A methionine flanked by an aspartate and a lysine marks the site examined here on 50S ribosomal protein L38E from Thermoproteota, a largely helical surface that mixes hydrophobic and charged side chains. The binder is an antibody Fv, with its heavy chain (HC) and light chain (LC) each numbered sequentially. Residues without a chain label belong to the target. All structures and binding outcomes are computed, and none has experimental support.

Target sequence: MPKEVKTVEEFLEAAKRASECRVKKSYVYVKTENGVEKRPILKVKARTRRYLYTLKFEDYEKGLEFAKQLKDMVAKGEVCGGNLVVLDKDVEQQLS

Starting design, the initial running best: VH: QVQLVESGGGSVQPGRSLRLSCEASGFTVSDYSMHWVRQPPGKGLEWVSSIRPDSTDTAYADSVKGRFTISRDNARNSLYLQMNSLRLEDTAFYYCAKGLDSSYYYFNLMGYWGQGTLVTVSS VL: QSVLTQPPSASGTPGQRVTISCSGSSSNSGFFFVYWYQQLPGTAPKLLIYRNDDRPSGVPDRFSGSRSGTSASLAISGLRSEDEADYYCAAGVLTSVIITVFGTGTKVTVL

Here is the predicted structure of the unmutated complex.
Amino acid sequence: MPKEVKTVEEFLEAAKRASECRVKKSYVYVKTENGVEKRPILKVKARTRRYLYTLKFEDYEKGLEFAKQLKDMVAKGEVCGGNLVVLDKDVEQQLS
Amino acid sequence: QVQLVESGGGSVQPGRSLRLSCEASGFTVSDYSMHWVRQPPGKGLEWVSSIRPDSTDTAYADSVKGRFTISRDNARNSLYLQMNSLRLEDTAFYYCAKGLDSSYYYFNLMGYWGQGTLVTVSS
Amino acid sequence: QSVLTQPPSASGTPGQRVTISCSGSSSNSGFFFVYWYQQLPGTAPKLLIYRNDDRPSGVPDRFSGSRSGTSASLAISGLRSEDEADYYCAAGVLTSVIITVFGTGTKVTVL
Repeated sequence: MPKEVKTVEEFLEAAKRASECRVKKSYVYVKTENGVEKRPILKVKARTRRYLYTLKFEDYEKGLEFAKQLKDMVAKGEVCGGNLVVLDKDVEQQLS
Repeated sequence: QVQLVESGGGSVQPGRSLRLSCEASGFTVSDYSMHWVRQPPGKGLEWVSSIRPDSTDTAYADSVKGRFTISRDNARNSLYLQMNSLRLEDTAFYYCAKGLDSSYYYFNLMGYWGQGTLVTVSS
Repeated sequence: QSVLTQPPSASGTPGQRVTISCSGSSSNSGFFFVYWYQQLPGTAPKLLIYRNDDRPSGVPDRFSGSRSGTSASLAISGLRSEDEADYYCAAGVLTSVIITVFGTGTKVTVL
């Protein structure tokens, strides 16, 4: 089941127990003076048996900074069972 | 060249306050996590407090929570530790330390250390 | 309360390999990335190893770190008299926030 977490700390607690983590680009619509804007956001997800814990970064660049750290943590075997899936090719390039 | 210079240490009685300062050079304080670590004379290291580049994101050891406040002045490129309600067990060398990497890295522990300033709390 | 336990002392002769363990409690060991610090007598600590096994520029490759399960280890190969110092591990620990915990410290003596 999907479950939203609000902080990096909550996400990392879930990621420590997770078998896999995922990075996904999404969009939100934001009201401005000039109408509705489509803005990118970044989601990180931690797959446990029961829940798919999701942390949302409304600031896309801050999301990329965390995702780079998450990639390093995964590569070092600290979280996510050592498994990371980046679901968007452009995000994958930005993390390289 | 990274340089961290602590000041503001001294001798005070229990219950009093001190403010420690750490002046940084060779890097921009706002770009890094910054830390206070203490060491009672002849004893081990004890983490006291950290502040992330976003100055509203702070953490404290349980032993100082509610009494100590970490802060940063980006214009002066300086880090501070306000120490209130001082106790005998707060006697220690206090080190200022710079996080290893810039910005948003969550496990960004001490990379560079100052030489410390002594705080003595005694009757 | 999270504790990183180290042996209080370790010793070796010049040229030997010395290892120092750093262990979290098995019941609450949610610690992340181990750092190692050397503290020579009368000086501030110096970073030796970061994020389990990485070495900063200027630290000799005879210092190495490793991480397995709830434990971490620092190895000093080719022990030298200048390695006589106190050594501390440190790690991030999750509570309601991320905090830092230091190990209890190990005095290394060169015989």

## Variant 1: HC Phe107

HC phenylalanine 107 to tyrosine alters a CDR-H3 ring that rests on Leu12 and Met73. With this mutation introduced, predicted affinity falls sharply, and no reliable pose emerges. The added hydroxyl is probably costly to bury against two nonpolar side chains.

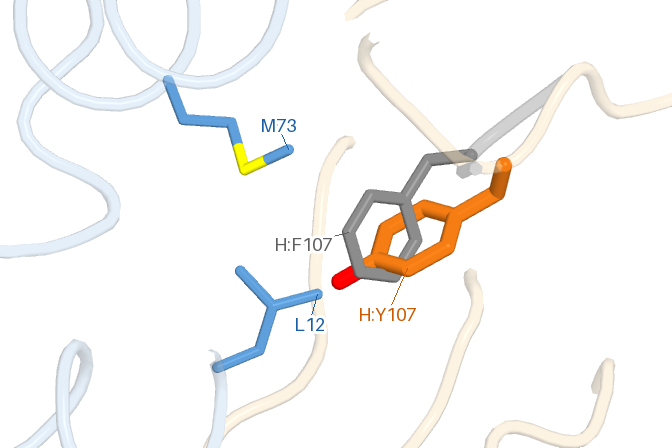
HC phenylalanine 107 to tyrosine, overlaid on the earlier pose beside Leu12 and Met73, with the old side chain gray, the new orange and target residues blue. Only one of the repeated predictions is pictured each time, with dashes for its possible hydrogen bonds; a bond that most other predictions lack is treated as absent in the text.

## Variant 2: HC Tyr104, LC Phe32 and Val97

HC tyrosine 104 to valine accompanies LC phenylalanine 32 to tryptophan and LC valine 97 to phenylalanine. LC Phe32 packs against Lys16 and Val79, while HC Tyr104 only grazes Gln69 and LC Val97 grazes Glu9. The predicted verdict is strongly destabilizing for binding. The complex cannot be modelled with confidence; tryptophan may overfill its space, but no mutation is isolated.

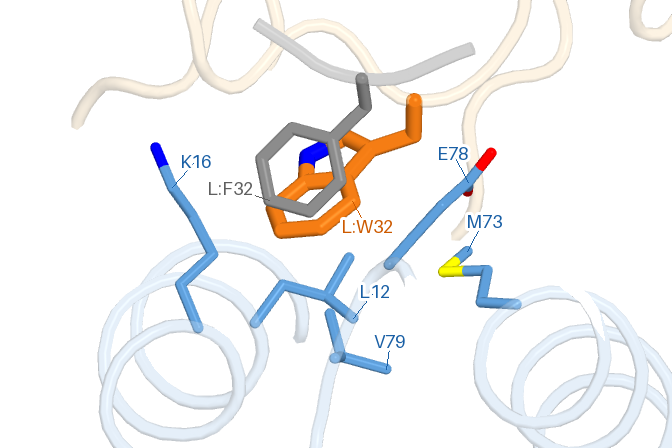
LC phenylalanine 32 to tryptophan near Leu12, Lys16, Met73 and Val79.

## Variant 3: HC Tyr105, LC Phe33 and Ser96

HC tyrosine 105 to tryptophan joins LC phenylalanine 33 to tyrosine and LC serine 96 to glycine. HC Tyr105 brushes Gln69, and LC Ser96 brushes Glu9. LC Phe33 lies against Met73, Lys76 and Glu78, with a backbone hydrogen bond to Glu78. Predicted affinity is improved, and all three mutations enter the running best.

HC Trp105 now packs on Gln69 and Asp72. LC Tyr33 keeps the ring's packing and exchanges the Glu78 bond for hydrogen bonds to Asp72 and the Met73 backbone. LC Gly96 lightly meets Glu9 and Glu13, and LC Asp53 gains packing on Lys76. A broader ring and a hydroxyl with polar partners plausibly help, although their contributions cannot be separated.

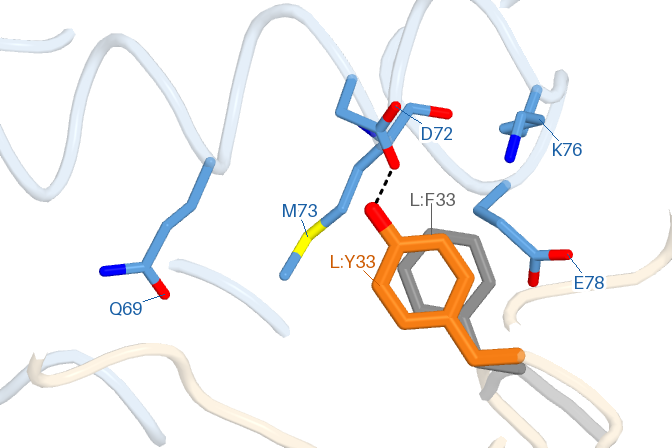
LC phenylalanine 33 to tyrosine among Asp72, Met73, Lys76 and Glu78.

## Variant 4: LC Phe32

LC phenylalanine 32 to valine shrinks the side chain lying on Lys16 and Val79. The models indicate a large probable impairment. Valine only skims Lys16 and Met73, and LC Asp53 loses its packing on Lys76. Hydrophobicity alone seems insufficient without the reach of the ring.

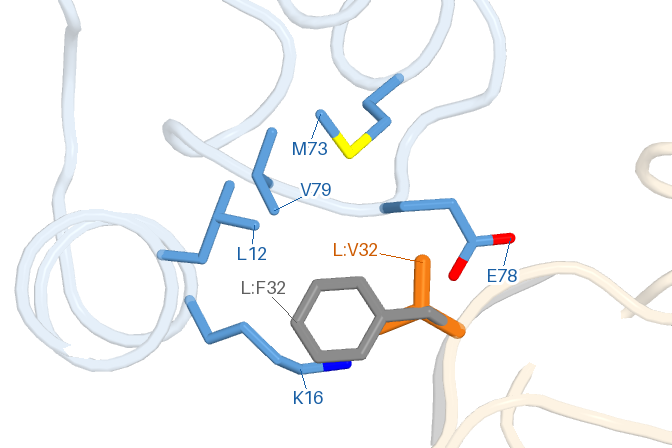
LC phenylalanine 32 to valine near Lys16, Met73 and Val79.

## Variant 5: LC Gly96

LC glycine 96 to phenylalanine adds bulk where CDR-L3 passes Glu9 and Glu13. With the ring introduced, predicted affinity falls. It merely grazes Glu9, and LC Arg51 comes close to the like-charged Lys76. This acidic edge apparently offers a hydrophobic ring little.

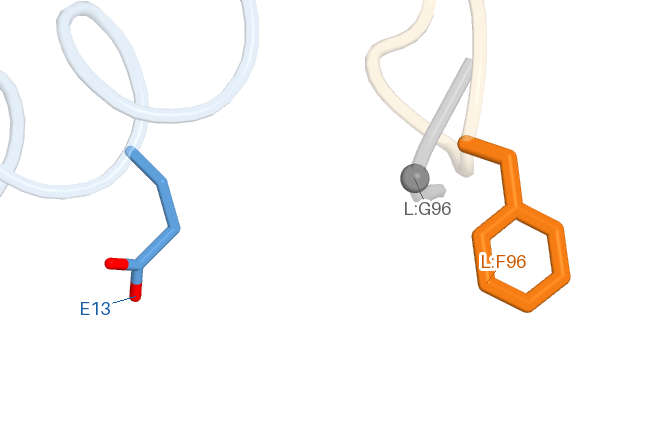
LC glycine 96 to phenylalanine beside Glu13.

## Variant 6: HC Ser103

HC serine 103 to phenylalanine replaces a residue in faint contact with Glu65. The computed verdict is neutral for binding, and the serine stays. The ring's contact is equally faint, suggesting that it buries little surface. LC Arg51 again approaches Lys76, so that repulsion alone is unlikely to explain the previous result.

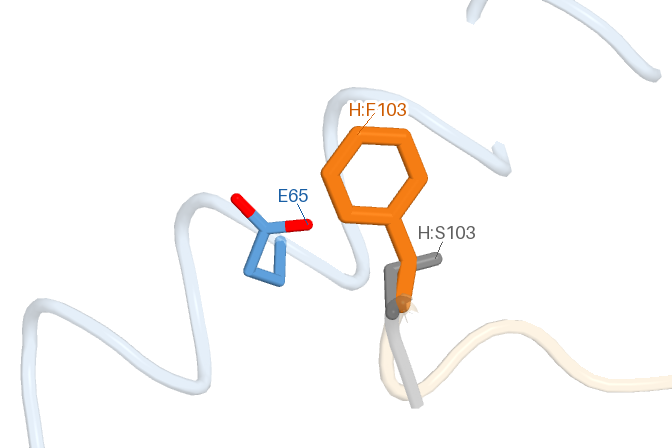
HC serine 103 to phenylalanine beside Glu65.

## Variant 7: LC Leu94

LC leucine 94 to tyrosine changes a CDR-L3 residue nestled against Glu9, Leu12 and Glu13. Predicted affinity is severely compromised, with no dependable pose. A longer, rigid, hydroxylated ring probably cannot sit on this helix as leucine does.

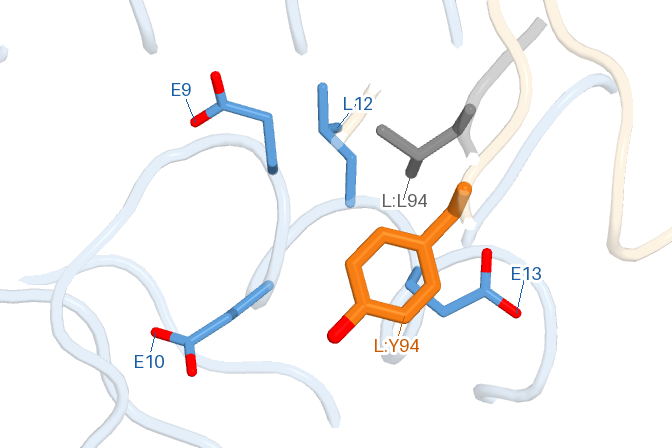
LC leucine 94 to tyrosine near Glu9, Leu12 and Glu13.

## Variant 8: HC Ser103 and Tyr106, LC Phe31

HC serine 103 to leucine comes with HC tyrosine 106 to alanine and LC phenylalanine 31 to leucine. HC Ser103 grazes Glu65, and HC Tyr106 covers Val8 and Phe66. Backbone hydrogen bonds link HC Tyr106 to Gln69 and LC Phe31 to Lys16. The combination is modelled as a probable impairment.

HC Ala106 makes no steady contact, and LC Asp53 loses packing on Lys76. LC Leu31 keeps its bond, HC Leu103 packs on Gln69, and LC Phe32 reaches Met73. Uncovering Val8 and Phe66 is the likeliest cost, though it is not tested alone.

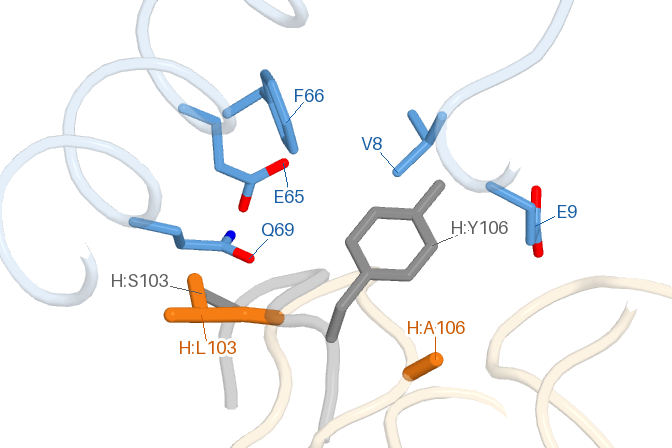
HC tyrosine 106 to alanine and HC serine 103 to leucine near Val8, Glu65, Phe66 and Gln69.

## Variant 9: LC Phe31

LC phenylalanine 31 to threonine alters a residue whose only contact is its backbone hydrogen bond to Lys16. With threonine introduced, predicted affinity rises, and this variant becomes the running best. The bond persists, while LC Phe32 gains packing on Met73 and LC Arg67 on Glu78. Replacing an unengaged ring with a small polar group may let its neighbors settle closer.

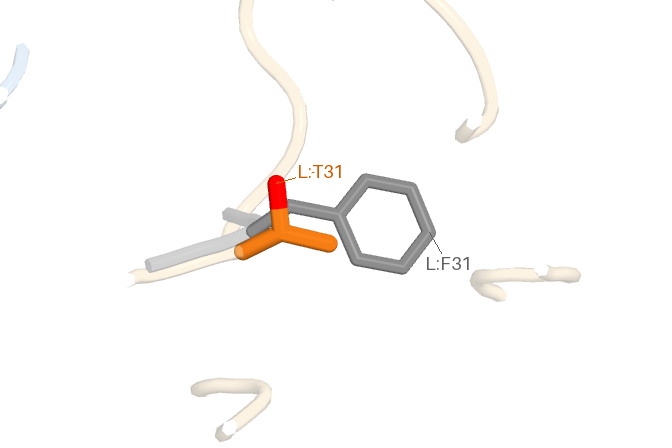
LC phenylalanine 31 to threonine, with no target residue near enough to draw.

## Variant 10: HC Ser103, LC Tyr33 and Leu94

HC serine 103 to methionine is combined with LC tyrosine 33 to leucine and LC leucine 94 to phenylalanine. In the running best, HC Ser103 rests on Glu65, LC Tyr33 bonds to Asp72 and packs on Met73 and Glu78, and LC Leu94 contacts Glu9, Leu12 and Glu13. The set is predicted to be strongly destabilizing and yields no trustworthy pose. Losing the hydroxyl at LC 33 and again placing a ring at LC 94 are both plausible causes.

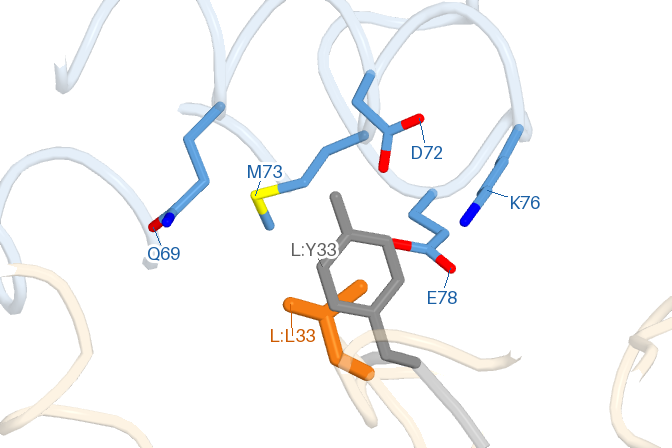
LC tyrosine 33 to leucine near Asp72, Met73 and Glu78.

## Variant 11: HC Tyr104, LC Thr31 and Phe32

HC tyrosine 104 to asparagine accompanies LC threonine 31 to asparagine and LC phenylalanine 32 to tryptophan. HC Tyr104 skims Glu65, the LC Thr31 backbone bonds to Lys16, and LC Phe32 now sits among Leu12, Lys16, Met73 and Val79. Expected affinity is heavily compromised, and the pose is uncertain. Crowding by tryptophan would fit both this result and variant 2, but both also replace HC Tyr104.

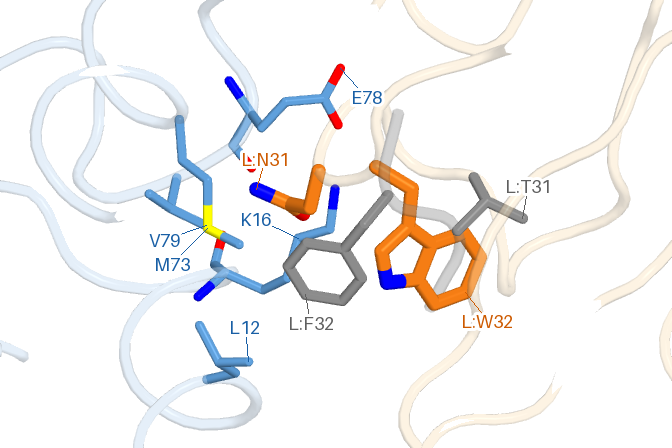
LC phenylalanine 32 to tryptophan and LC threonine 31 to asparagine, overlaid on the earlier pose near Leu12, Lys16, Met73 and Val79.

## Variant 12: HC Val29

HC valine 29 to phenylalanine enlarges a CDR-H1 residue with no steady target contact. The prediction is a large probable impairment. The ring makes no steady contact either, but the pose shifts. HC Trp105 loses the packing it has by now on Glu65 and Lys68, and LC Phe32 leaves Met73. The bulk may disturb the antibody's own loops.

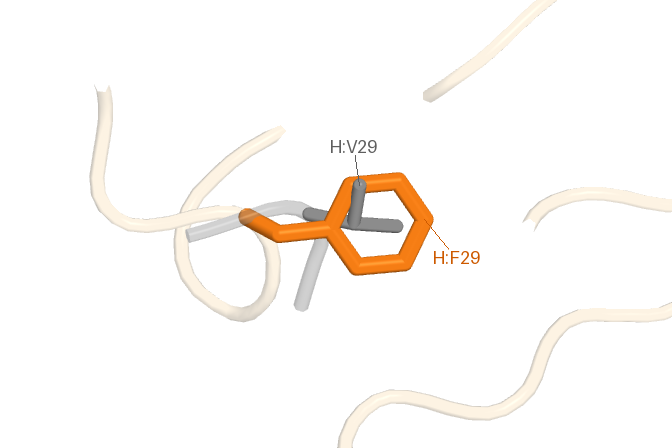
HC valine 29 to phenylalanine, with the old binder overlaid on the new pose and no target residue nearby.

## Variant 13: HC Leu100

HC leucine 100 to isoleucine affects a CDR-H3 position that does not engage the target. With this mutation introduced, predicted affinity holds steady, and leucine is retained. Isoleucine likewise stays clear, and LC Phe32 loses its Met73 contact. Similar size and hydrophobicity probably explain the tolerance.

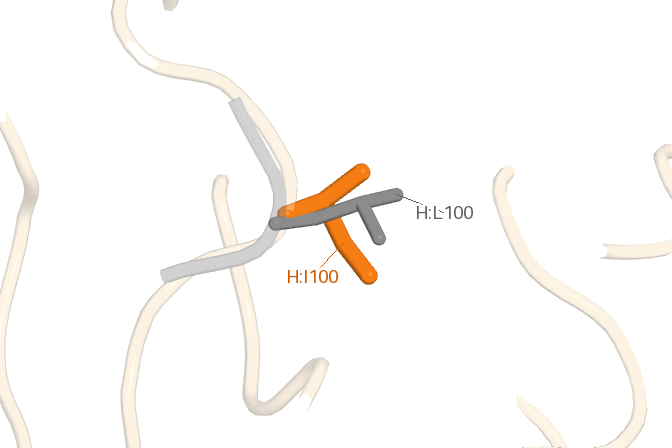
HC leucine 100 to isoleucine, with no target residue in range.

## Variant 14: HC Tyr104 and Tyr106, LC Gly96

HC tyrosine 104 to proline joins HC tyrosine 106 to tryptophan and LC glycine 96 to leucine. HC Tyr104 grazes Glu65, HC Tyr106 covers Val8 and Phe66 and bonds to Gln69, and LC Gly96 brushes Glu9 and Glu13. The computed verdict is strongly destabilizing, with no credible pose. Proline could distort CDR-H3, or either larger side chain could crowd the interface.

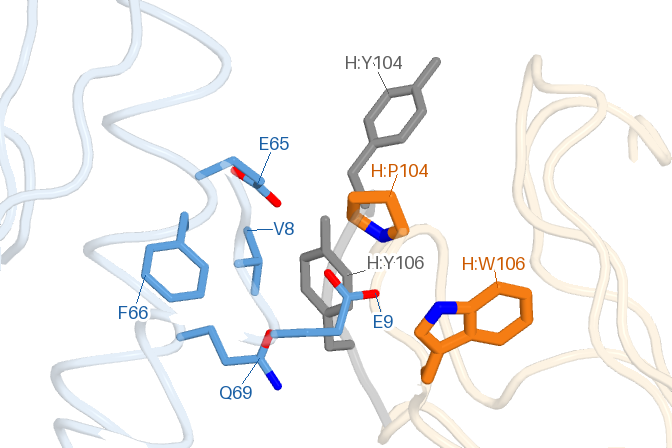
HC tyrosine 106 to tryptophan and HC tyrosine 104 to proline, overlaid on the earlier pose near Val8, Glu65, Phe66 and Gln69.

## Variant 15: HC Ser55

HC serine 55 to glycine trims a CDR-H2 residue lacking any stable target contact. Predicted affinity is greatly compromised. Glycine also stays out of contact, yet HC Trp105 loses packing on Glu65 and Lys68. The contacts do not explain how this effect arises.

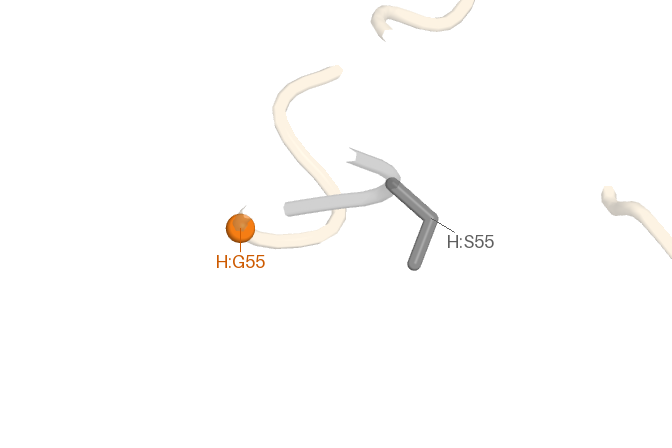
HC serine 55 to glycine, with the old binder overlaid on the new pose and no target residue nearby.

## Variant 16: LC Ser29

LC serine 29 to isoleucine changes a CDR-L1 residue that lightly touches Lys16. The models point to a large probable impairment. Isoleucine holds no steady contact, and the antibody adopts a different pose. A branched side chain may reshape the loop carrying LC residues 31 to 33.

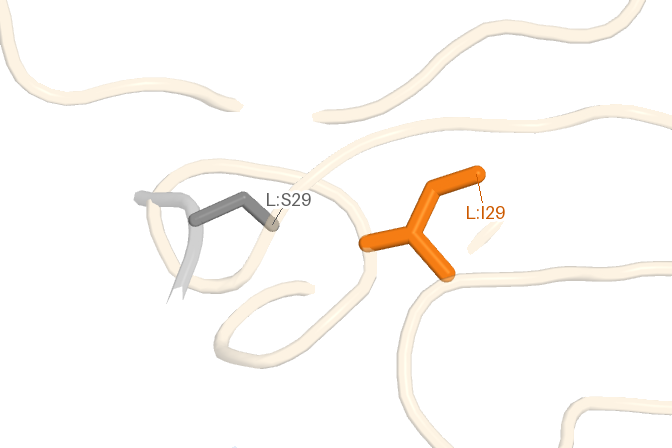
LC serine 29 to isoleucine, with the old binder overlaid on the new pose and no target residue in range.

## Variant 17: LC Arg51

LC arginine 51 to phenylalanine alters a CDR-L2 residue with a backbone hydrogen bond to Lys76. With this mutation introduced, predicted affinity falls steeply, and no pose is convincing. The backbone bond alone does not explain this; a hydrophobic ring may suit the charged surroundings poorly.

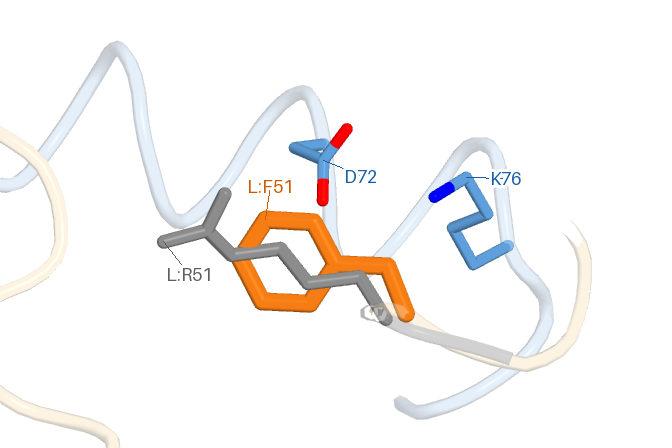
LC arginine 51 to phenylalanine, overlaid on the earlier pose near Asp72 and Lys76.

## The resulting design and its interface

Variant 9 is the best overall, carrying HC Trp105 and LC Thr31, Tyr33 and Gly96. Its interface is modelled with confidence, and it is predicted to bind far better than the starting design.

Final design: VH: QVQLVESGGGSVQPGRSLRLSCEASGFTVSDYSMHWVRQPPGKGLEWVSSIRPDSTDTAYADSVKGRFTISRDNARNSLYLQMNSLRLEDTAFYYCAKGLDSSYWYFNLMGYWGQGTLVTVSS VL: QSVLTQPPSASGTPGQRVTISCSGSSSNSGTFYVYWYQQLPGTAPKLLIYRNDDRPSGVPDRFSGSRSGTSASLAISGLRSEDEADYYCAAGVLTGVIITVFGTGTKVTVL

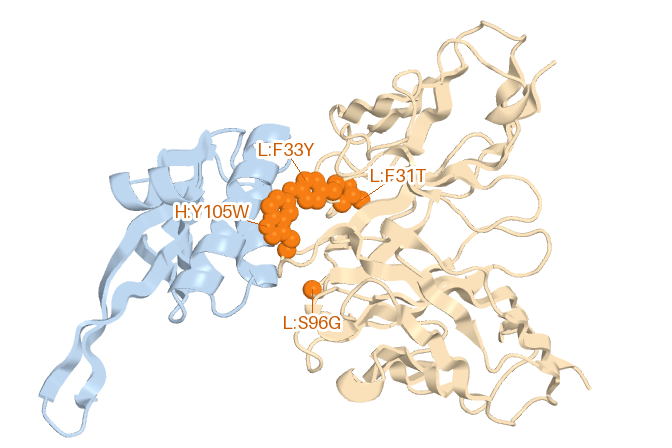
The final complex, with the target pale blue, the binder pale orange and the mutated side chains as orange spheres.

The predictions favor closely fitted hydrophobic side chains at the center: HC Phe107 on Leu12 and Met73, LC Phe32 among Leu12, Lys16, Met73 and Val79, HC Tyr106 on Val8 and Phe66, and LC Leu94 along Glu9, Leu12 and Glu13. At the polar rim they favor aromatics capable of hydrogen bonding, with HC Trp105 spanning Glu65, Lys68, Gln69 and Asp72, and LC Tyr33 bonding to Asp72. Charge pairing persists, with LC Asp53 and Asp54 meeting Lys76 and LC Arg67 meeting Glu78. Small residues suit LC 29, 31 and 96.

The models disfavor a hydroxyl on the HC 107 ring, a small side chain at LC 32, and rings at LC 51, 94 and 96. Evidence against tryptophan at LC 32, or against replacing HC Tyr104 or Tyr106, comes only from combined mutations. Positions without steady contacts also call for caution, since changes at HC 29 and 55 sharply weaken predicted binding.